# An antibody Fv against the ribonuclease P protein component

An arginine near the C terminus stood out in this site, with tryptophan and tyrosine rings from the antibody gathered around it and aspartates meeting its charge. It belonged to the target, the protein component of ribonuclease P from Alphaproteobacteria. All the structures here were modelled, and their binding was predicted rather than measured.

Target: MGVIKKRRDFLAMRGAAKAHAPSFLMLARENPENGPESRLGLTVTKKLGGAVVRNRIRRRLRAAAREVFPAHAAPGTDYVLVARKAAYARNYAMLLDDMKRALLRLSRSTT

Starting Fv: VH: QVQLVQSGAEVKKPGASVKVSCKAFGYTFIYYYMHWVRQAPGQGLEWVGWIDPDDGYTNYAQKFQGRVTMTRDTSISTAYMELSRLRSDDTAVYYCARLIGGLSSDPIWGQGTMVTVSS VL: DIQMTQSPSSVSASVGDRVTIACRASESVGYRLNWYQQRPGKAPQLLIYAASYLYSGVPSRFSGSGSGTDFTLTINSLQPEDFATYYCQQDRSSSYTFGGGTKLEIK

Backbone model:
């Protein structure tokens, strides 16, 4: 599981397939140039709070994704989680459930 | 342990229907598609379709559209495949399977259910 | 549905041989290509996923390569237990498809 680092790769998510969840919006886009590895990026905007709040959101989303994505994420695909305010305090088990459901829903939309 | 257990062998006449069950053990049923794959004697593997157990959404191979119905009962972690208007060339072993879309997933296959269609 | 064509349909080989099996997709599947081994009377077992990733417990003599439409399974130094039928399978489309299979027989 790789990490999306470059701004251009985040911007390429325009028009990506999406799934909504209480704590995030999940975006998925095939990126065969990156080889078979799945990659993950996080977007946590300033409107969600100060640095302490945003760092907690990043840690929680990153931890949940590390647990869920290896078994569920598609190869050769870039994913971005756009954080929502609820990511700060959502029950962790429910956060994991939300991610598994979102990944399953996104896989339905490929034809 | 993680496993899929299927209903027993069936013998049917042409024109009848068959319903095969598949009970999941040891994992959260609604987090993974359930696939159905068949194999006629001496032949290759043929994908029939999948069901999303969470909401019951299905997708079938073109060949089976209009003849197959996949359902599930989440209260007992069981998936079902019903094939109607059976023909002799539907004679096959029918497997349920948890296949995957991830980089490190554990696929699970049921033991298979022999369905024989004969006059 | 995406058609998957395997070649050859069968191959005779000896223990110790190197065997290569090809799989061609009718349209690009990227890296979403899996390889299965099936022994007589058994359910299929996963060998390779995402074109080139070796599934847990699979011997290192198995390898996969390719992307897009053309894929290859290679078995280096064949062992007696490798005589089986091999299938490729794509999961790029929501409608999955298998190749026709390649039967590997003892020469």
């Amino acid at each position: 599981m790789g990490v999306i680092k470059k701004r251009r790769d985040f911007l390429a998510m325009r028009g990506a397939a999406k799934a909504h969840a209480p704590s995030f919006l999940m975006l998925a886009r095939e990126n065969p140039e990156n080889g078979p590895e799945s990659r993950l990026g996080l977007t946590v905007t300033k409107k969600l709070g100060g640095a302490v709040v945003r760092n907690r959101i990043r840690r929680r989303l990153r931890a949940a994704a590390r647990e869920v994505f290896p078994a569920h994420a598609a190869p050769g695909t870039d994913y971005v989680l756009v954080a929502r305010k609820a990511a700060y305090a959502r029950n962790y088990a429910m956060l994991l459930d939300d991610m598994k459901r979102a990944l399953l829903r996104l896989s339905r939309s490929t034809t | 342990q993680v496993q899929l257990v299927q209903s027993g062998a069936e013998v049917k006449k042409p024109g009848a229907s068959v319903k095969v069950s598949c009970k999941a053990f040891g994992y959260t049923f609604i987090y993974y598609y359930m696939h159905w794959v068949r194999q006629a004697p001496g032949q290759g593997l043929e994908w029939v379709g999948w069901i999303d157990p969470d909401d019951g959404y299905t997708n079938y191979a073109q060949k089976f559209q209009g003849r197959v119905t996949m359902t599930r009962d989440t209260s007992i972690s069981t998936a079902y495949m019903e094939l109607s208007r059976l023909r002799s060339d539907d004679t096959a072993v029918y497997y349920c399977a948890r296949l995957i879309g991830g980089l490190s997933s554990d696929p699970i296959w049921g033991q298979g259910t022999m369905v024989t269609v004969s006059s | 549905d995406i058609q998957m064509t395997q070649s050859p349909s069968s191959v005779s080989a000896s223990v110790g041989d190197r065997v290569t099996i090809a799989c061609r997709a009718s349209e690009s599947v990227g890296y979403r290509l899996n390889w299965y081994q099936q022994r007589p009377g058994k359910a299929p077992q996963l060998l390779i996923y995402a074109a080139s990733y070796l599934y847990s417990g699979v011997p290192s003599r198995f390898s996969g390569s390719g992307s897009g439409t053309d894929f290859t399974l290679t078995i280096n130094s064949l062992q007696p237990e490798d005589f089986a039928t091999y299938y490729c399978q794509q999961d790029r489309s929501s409608s999955y498809t298998f190749g026709g299979g390649t039967k590997l027989e003892i020469k």

Numbering runs sequentially along each chain. Binder residues are marked heavy or light, and all others are the target's. At the start, heavy CDR-H1 and CDR-H2 covered that arginine, R108, and the helix leading to it from D97. CDR-H3 lay against P70, and the light chain met E30 and the loop prolines P32, P36 and P75.

## Around P70 and P75

Compared with the starting design, the mutant carrying heavy S104A/light Y53K showed a large loss of predicted affinity. The serine, in CDR-H3, had hydrogen-bonded to the P70 backbone through both main chain and hydroxyl, while the CDR-L2 tyrosine lay against P36. The mutant gave up both hydroxyl and ring and could not be placed reliably, so either substitution could have been responsible.

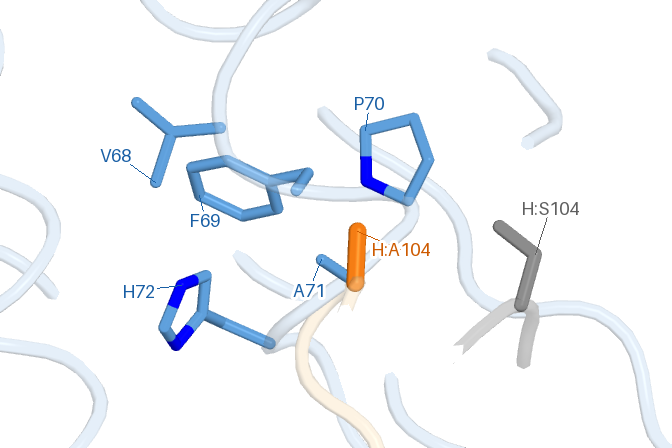
Heavy S104A overlaid on the earlier pose near P70, A71 and H72, with the old side chain gray, the new one orange and target residues blue. The close-ups each come from a single predicted structure, whose polar contacts are dashed; the text counts only contacts that most of the models share.

With light R32I, the Fv was predicted to bind far worse. This CDR-L1 arginine had rested on P75, and the mutant had no dependable pose. A shorter, branched isoleucine may have been unable to reproduce that contact.

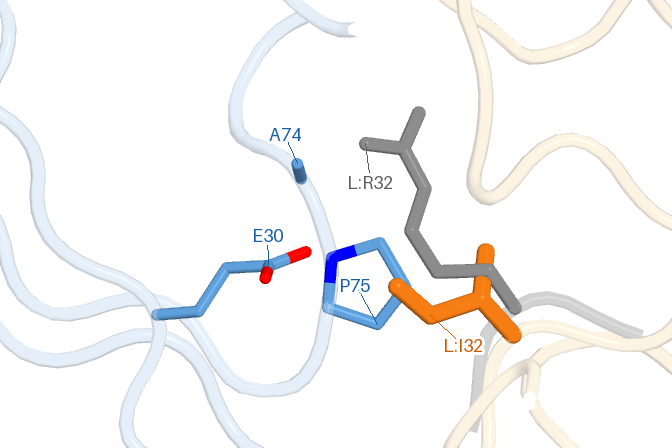
Light R32I overlaid on the earlier pose, beside target E30, A74 and P75.

## R108 and the other side of the site

The computed verdict on heavy Y33D was much weaker binding. The CDR-H1 tyrosine had lain along L104, S107 and R108, hydrogen-bonding to S107 and the helix backbone. No convincing pose emerged with aspartate, which probably lacked the reach and nonpolar surface to cover that stretch.

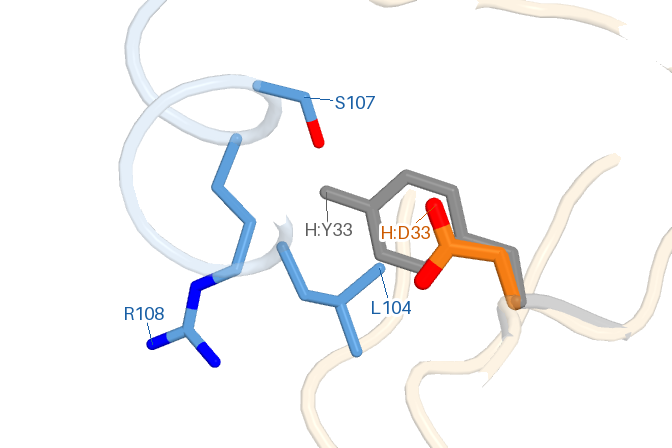
Heavy Y33D overlaid on the earlier pose, with target L104, S107 and R108.

Making heavy S105V/light A50V was expected to compromise binding severely. The CDR-H3 serine had only grazed A71, and the CDR-L2 alanine sat against P75. Valine may have crowded either spot, but the mutant's pose was uncertain and neither substitution was tried alone.

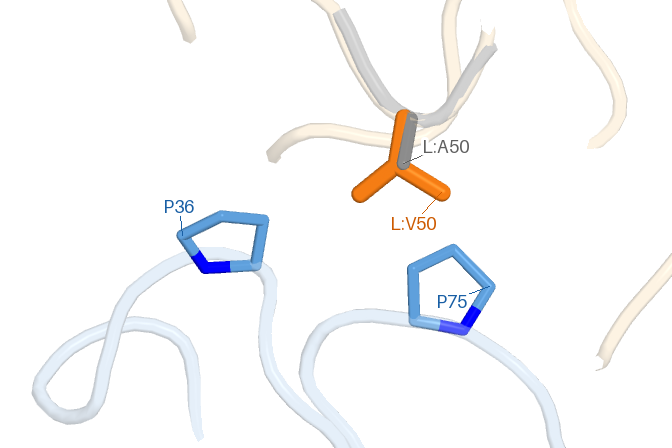
Light A50V overlaid on the earlier pose, near target P36 and P75.

Once heavy Y57W was made, the modelled grip was far looser. The CDR-H2 tyrosine had leaned on R108. Tryptophan often pairs well with arginine, but here it yielded no trustworthy pose, perhaps because the larger ring fitted poorly.

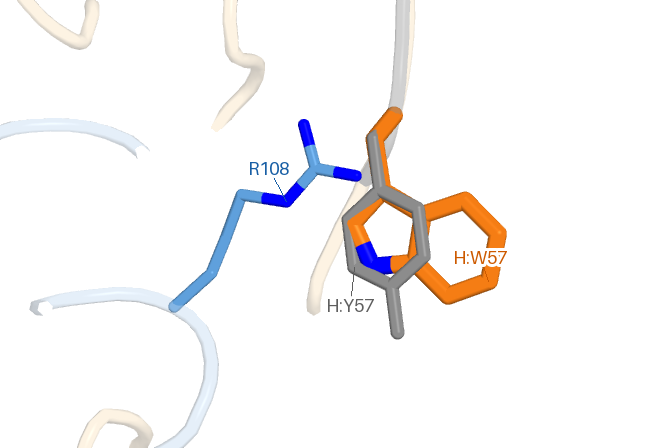
Heavy Y57W overlaid on the earlier pose, beside target R108.

The light S94I mutant was predicted to associate far less readily than the starting design. The CDR-L3 serine had merely brushed R108, T110 and T111, and the mutant could not be positioned with confidence. Such faint contacts did not explain so large a loss.

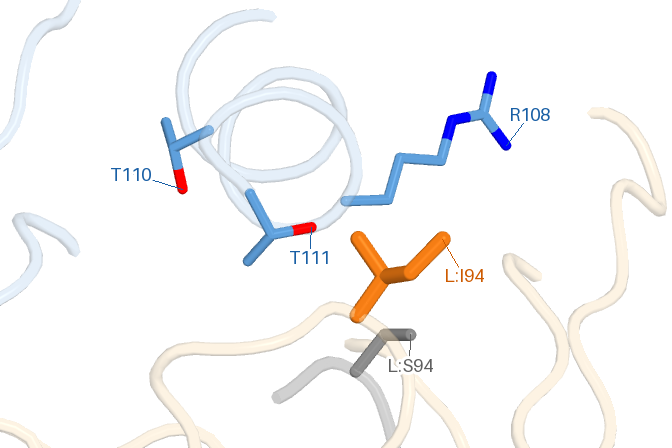
Light S94I with target R108, T110 and T111.

Against the same starting design, heavy Y57M showed a steep fall in computed affinity. A flexible thioether replaced the flat ring beside R108, and no reliable pose resulted. As with tryptophan, simply offering a large hydrophobic side chain seemed insufficient.

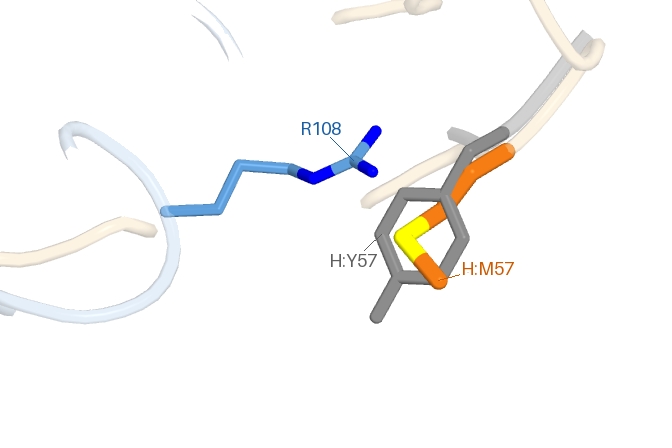
Heavy Y57M beside target R108.

## The light-chain rim and the central patch

With light G30N, the Fv was predicted to bind better. Glycine had made no lasting contact from this CDR-L1 position, whereas asparagine hydrogen-bonded to target E30 and lay against P32. That added reach apparently outweighed the loss of packing between light R92 and E30. This mutant became the best design so far and the base for the next substitutions.

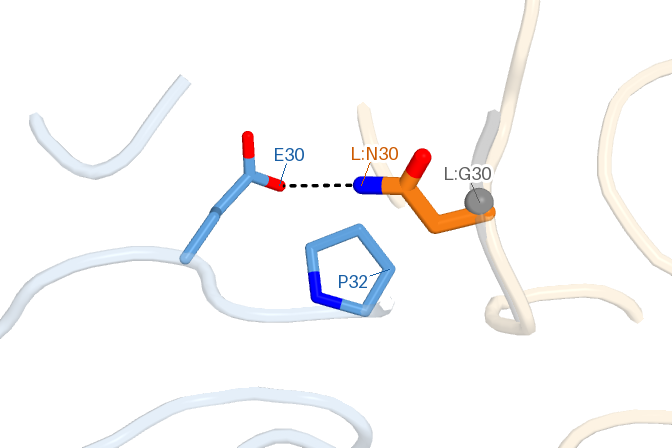
Light G30N with target E30 and P32.

For heavy G101F/light S94I, predicted binding held steady. The CDR-H3 glycine had skimmed A71 through A74, while phenylalanine settled against H72, A74 and S107. The isoleucine pressed on R108, which the serine had hardly reached, and heavy Y33 gained packing there too. Either the phenylalanine or the light N30 background might explain why isoleucine was now tolerated. The pair was not kept.

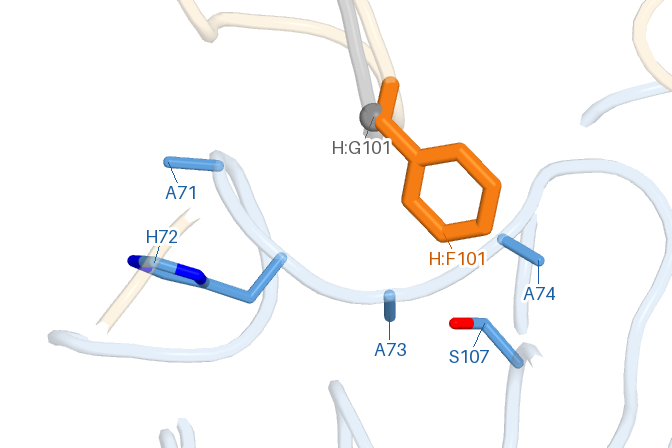
Heavy G101F among target A71, H72, A73, A74 and S107.

Heavy Y31N was expected to leave binding essentially untouched. In CDR-H1, asparagine preserved the hydrogen bond to D97 and the contact with K100, losing only the packing against D97. The ring therefore looked dispensable, although tyrosine stayed in the design.

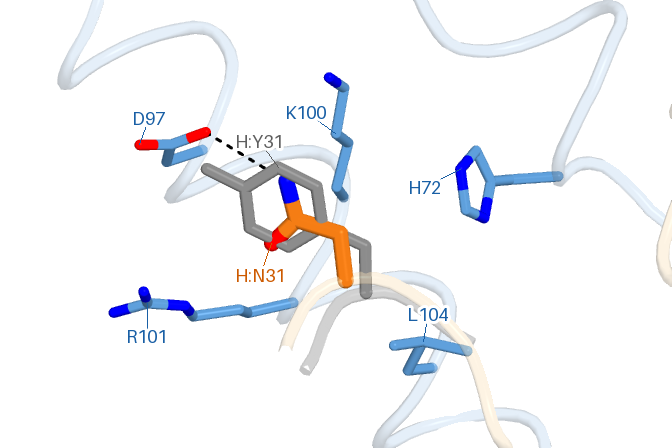
Heavy Y31N with target D97, K100 and their neighbours.

Once light N30T was made, the modelled grip was about as tight as that of the best design so far. Threonine lost the hydrogen bond to E30 but still touched P32, suggesting that covering the proline was the more useful thing asparagine had done. Asparagine was retained.

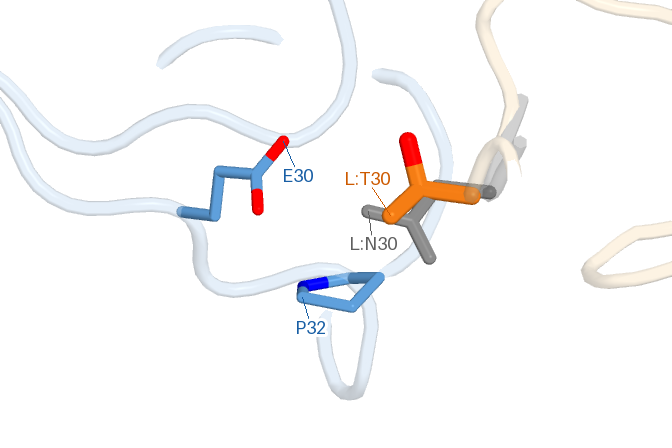
Light N30T with target E30 and P32.

## CDR-H3, CDR-L1 and the target's prolines

The heavy L103H mutant was predicted to associate about as readily as the best design so far. Leucine had made a main-chain hydrogen bond with P70 and rested on P75, while histidine only grazed A73. Those leucine contacts seemed to contribute little, and histidine was not adopted.

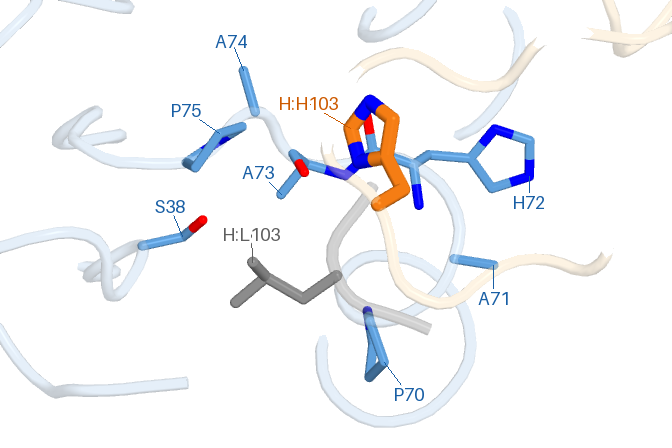
Heavy L103H near target P70, A73 and P75.

Relative to the best design so far, heavy S104P showed a large drop in predicted affinity. Proline has neither an amide hydrogen nor a hydroxyl, and the serine's hydrogen bonds to P70 gave way to faint contact with A71 and H72. Heavy L103 also let go of P70 and P75, and a new backbone hydrogen bond from light S94 to T111 did not compensate. The serine probably anchored the loop, although proline may also have distorted it.

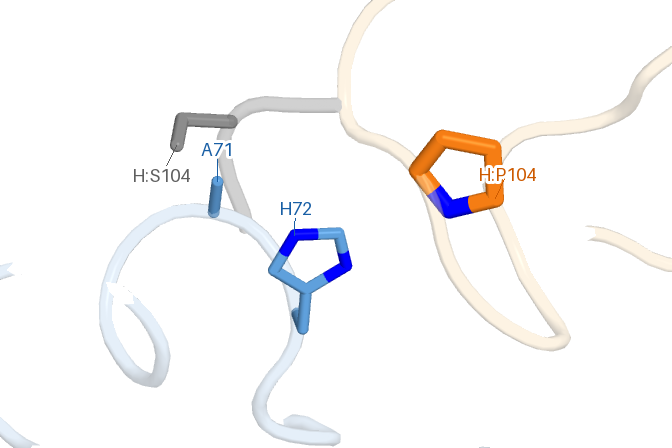
Heavy S104P near target A71 and H72, with the old binder overlaid on the new pose.

With light Y31L, the Fv was computed to bind far worse. The CDR-L1 tyrosine had spanned P32, G35 and P36, but leucine missed P32. Light R92 regained packing on E30, while heavy L103 lost its hydrogen bond with P70. Since heavy L103H had shed that bond harmlessly, reduced coverage of P32 was the likelier cause.

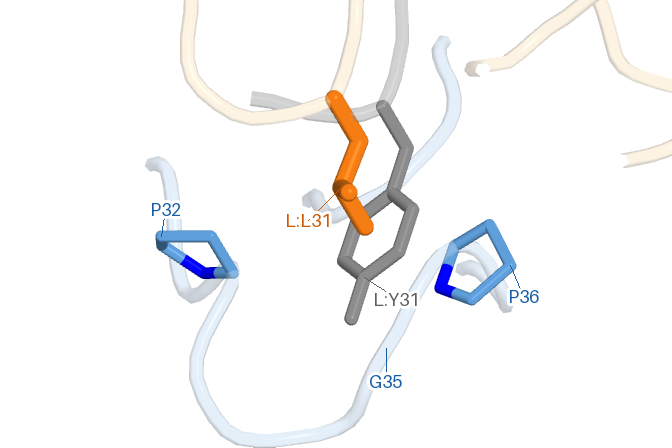
Light Y31L against target P32, G35 and P36.

## The charged patches at R108 and E30

The predicted verdict on heavy D52S/Y57P was improved binding. The CDR-H2 aspartate had by now been forming salt bridges with R105 and R108 and touching L104 and R108, whereas serine scarcely reached R108. Proline kept the tyrosine's contact with R108, and heavy D54 gained packing against R101. The contacts did not readily explain a gain despite lost salt bridges. The loop may have been better shaped, but neither substitution could be credited alone, and both were carried forward.

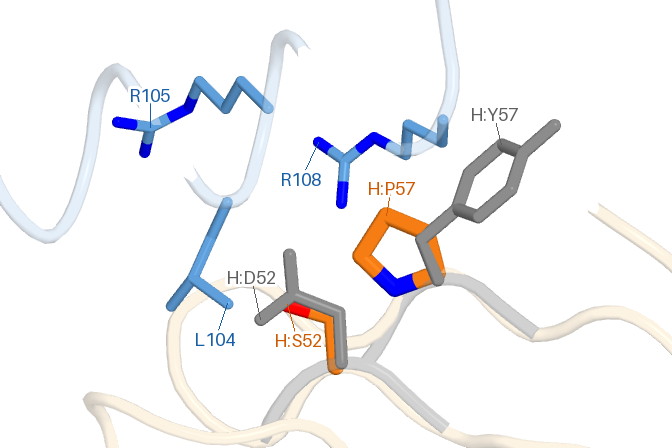
Heavy D52S/Y57P with target L104, R105 and R108.

Adding light R92Y was expected to compromise binding badly. The CDR-L3 arginine had formed a salt bridge with E30, which neutral tyrosine could not supply. The mutant had no reliable pose, but the missing charge was a plausible cause.

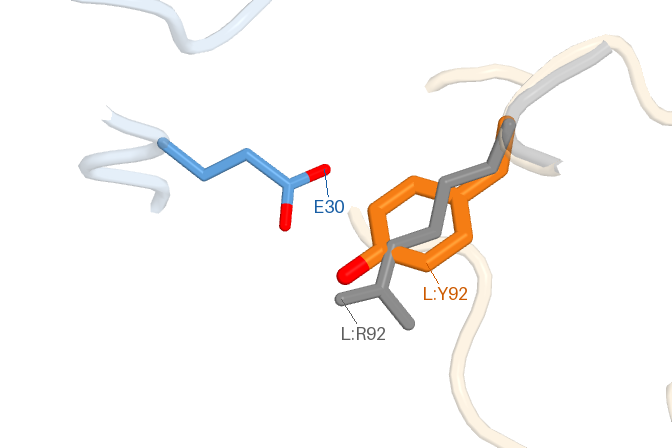
Light R92Y overlaid on the earlier pose, beside target E30.

## Heavy-chain packing on P70 and the R108 helix

Once heavy L103P was made, the modelled grip tightened, and this became the best design so far. Proline traded leucine's main-chain bond to P70 and its contact with P75 for direct packing against P70. Histidine had lost the same contacts without benefit, so the gain probably came from the new packing or a stiffer CDR-H3.

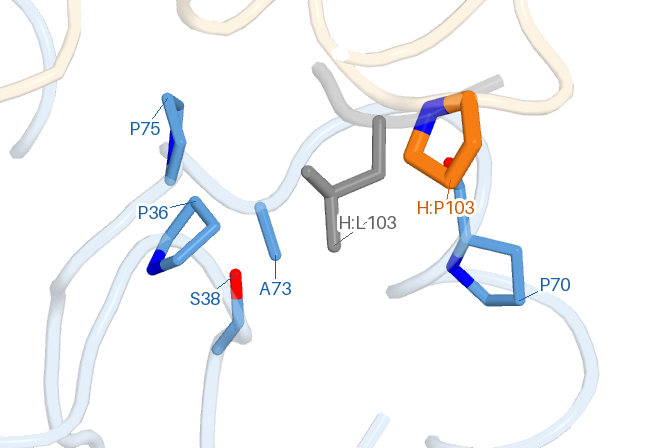
Heavy L103P near target P70, A73 and P75.

The heavy Y33F/P57Y mutant was predicted to associate about as readily as that design, and was not kept. Phenylalanine lost the hydrogen bonds to L104 and S107 but lay along L104, S107 and R108, and the restored tyrosine met R108 as proline had. Elsewhere, heavy P103 reached target L104 and heavy S105 gained a main-chain bond to A71. Heavy G102 and heavy S104 lost their main-chain bonds to A71 and P70, respectively, and heavy D54 lost its packing on R101. Set beside heavy Y33D, this suggested that the ring mattered more than its hydroxyl, though the paired substitutions could have offset each other.

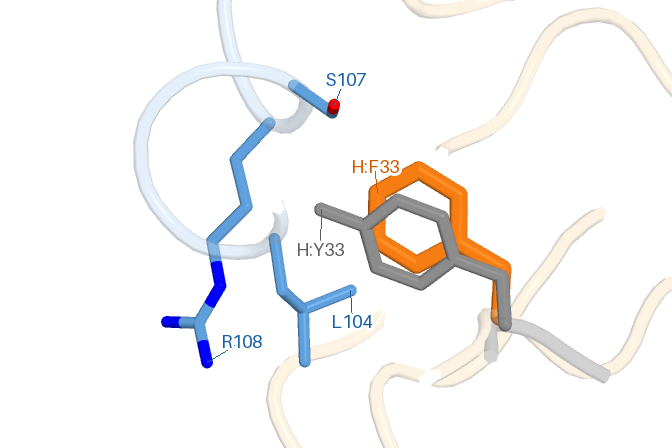
Heavy Y33F with target L104, S107 and R108.

## The whole interface

The best design overall carried light G30N and heavy D52S/Y57P/L103P, and was predicted to bind far better than the start.

Final Fv: VH: QVQLVQSGAEVKKPGASVKVSCKAFGYTFIYYYMHWVRQAPGQGLEWVGWISPDDGPTNYAQKFQGRVTMTRDTSISTAYMELSRLRSDDTAVYYCARLIGGPSSDPIWGQGTMVTVSS VL: DIQMTQSPSSVSASVGDRVTIACRASESVNYRLNWYQQRPGKAPQLLIYAASYLYSGVPSRFSGSGSGTDFTLTINSLQPEDFATYYCQQDRSSSYTFGGGTKLEIK

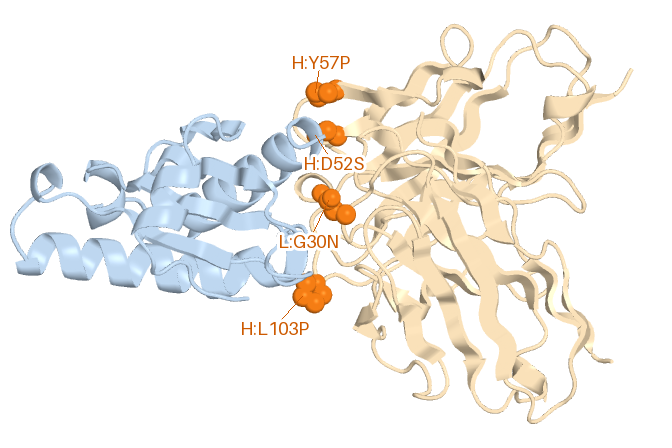
The final complex, with the target pale blue, the binder pale orange and side chains that differ from the start as orange spheres.

Along the target helix, the predictions favored an aromatic ring at heavy 33, with tyrosine or asparagine at heavy 31 bonding to D97. Heavy W50, D54 and D55 met the target's arginines but were never varied. Serine at heavy 52, which hydrogen-bonded to R108 in the final model, was favored together with proline at heavy 57. At target P70, the preference was for proline at heavy 103 followed by a hydrogen-bonding serine. On the light chain, it was for asparagine or threonine at 30 and tyrosine at 31 over P32, with arginines at 32 and 92 facing P75 and E30.

The predictions argued against aspartate at heavy 33, tryptophan or methionine at heavy 57, proline at heavy 104, leucine at light 31, isoleucine at light 32 and tyrosine at light 92. They also disfavored heavy S104A/light Y53K, heavy S105V/light A50V, and light S94I alone in the starting design. Broadly, they favored covering the target's prolines and holding the backbone at P70, while extra contacts did not always bring a gain.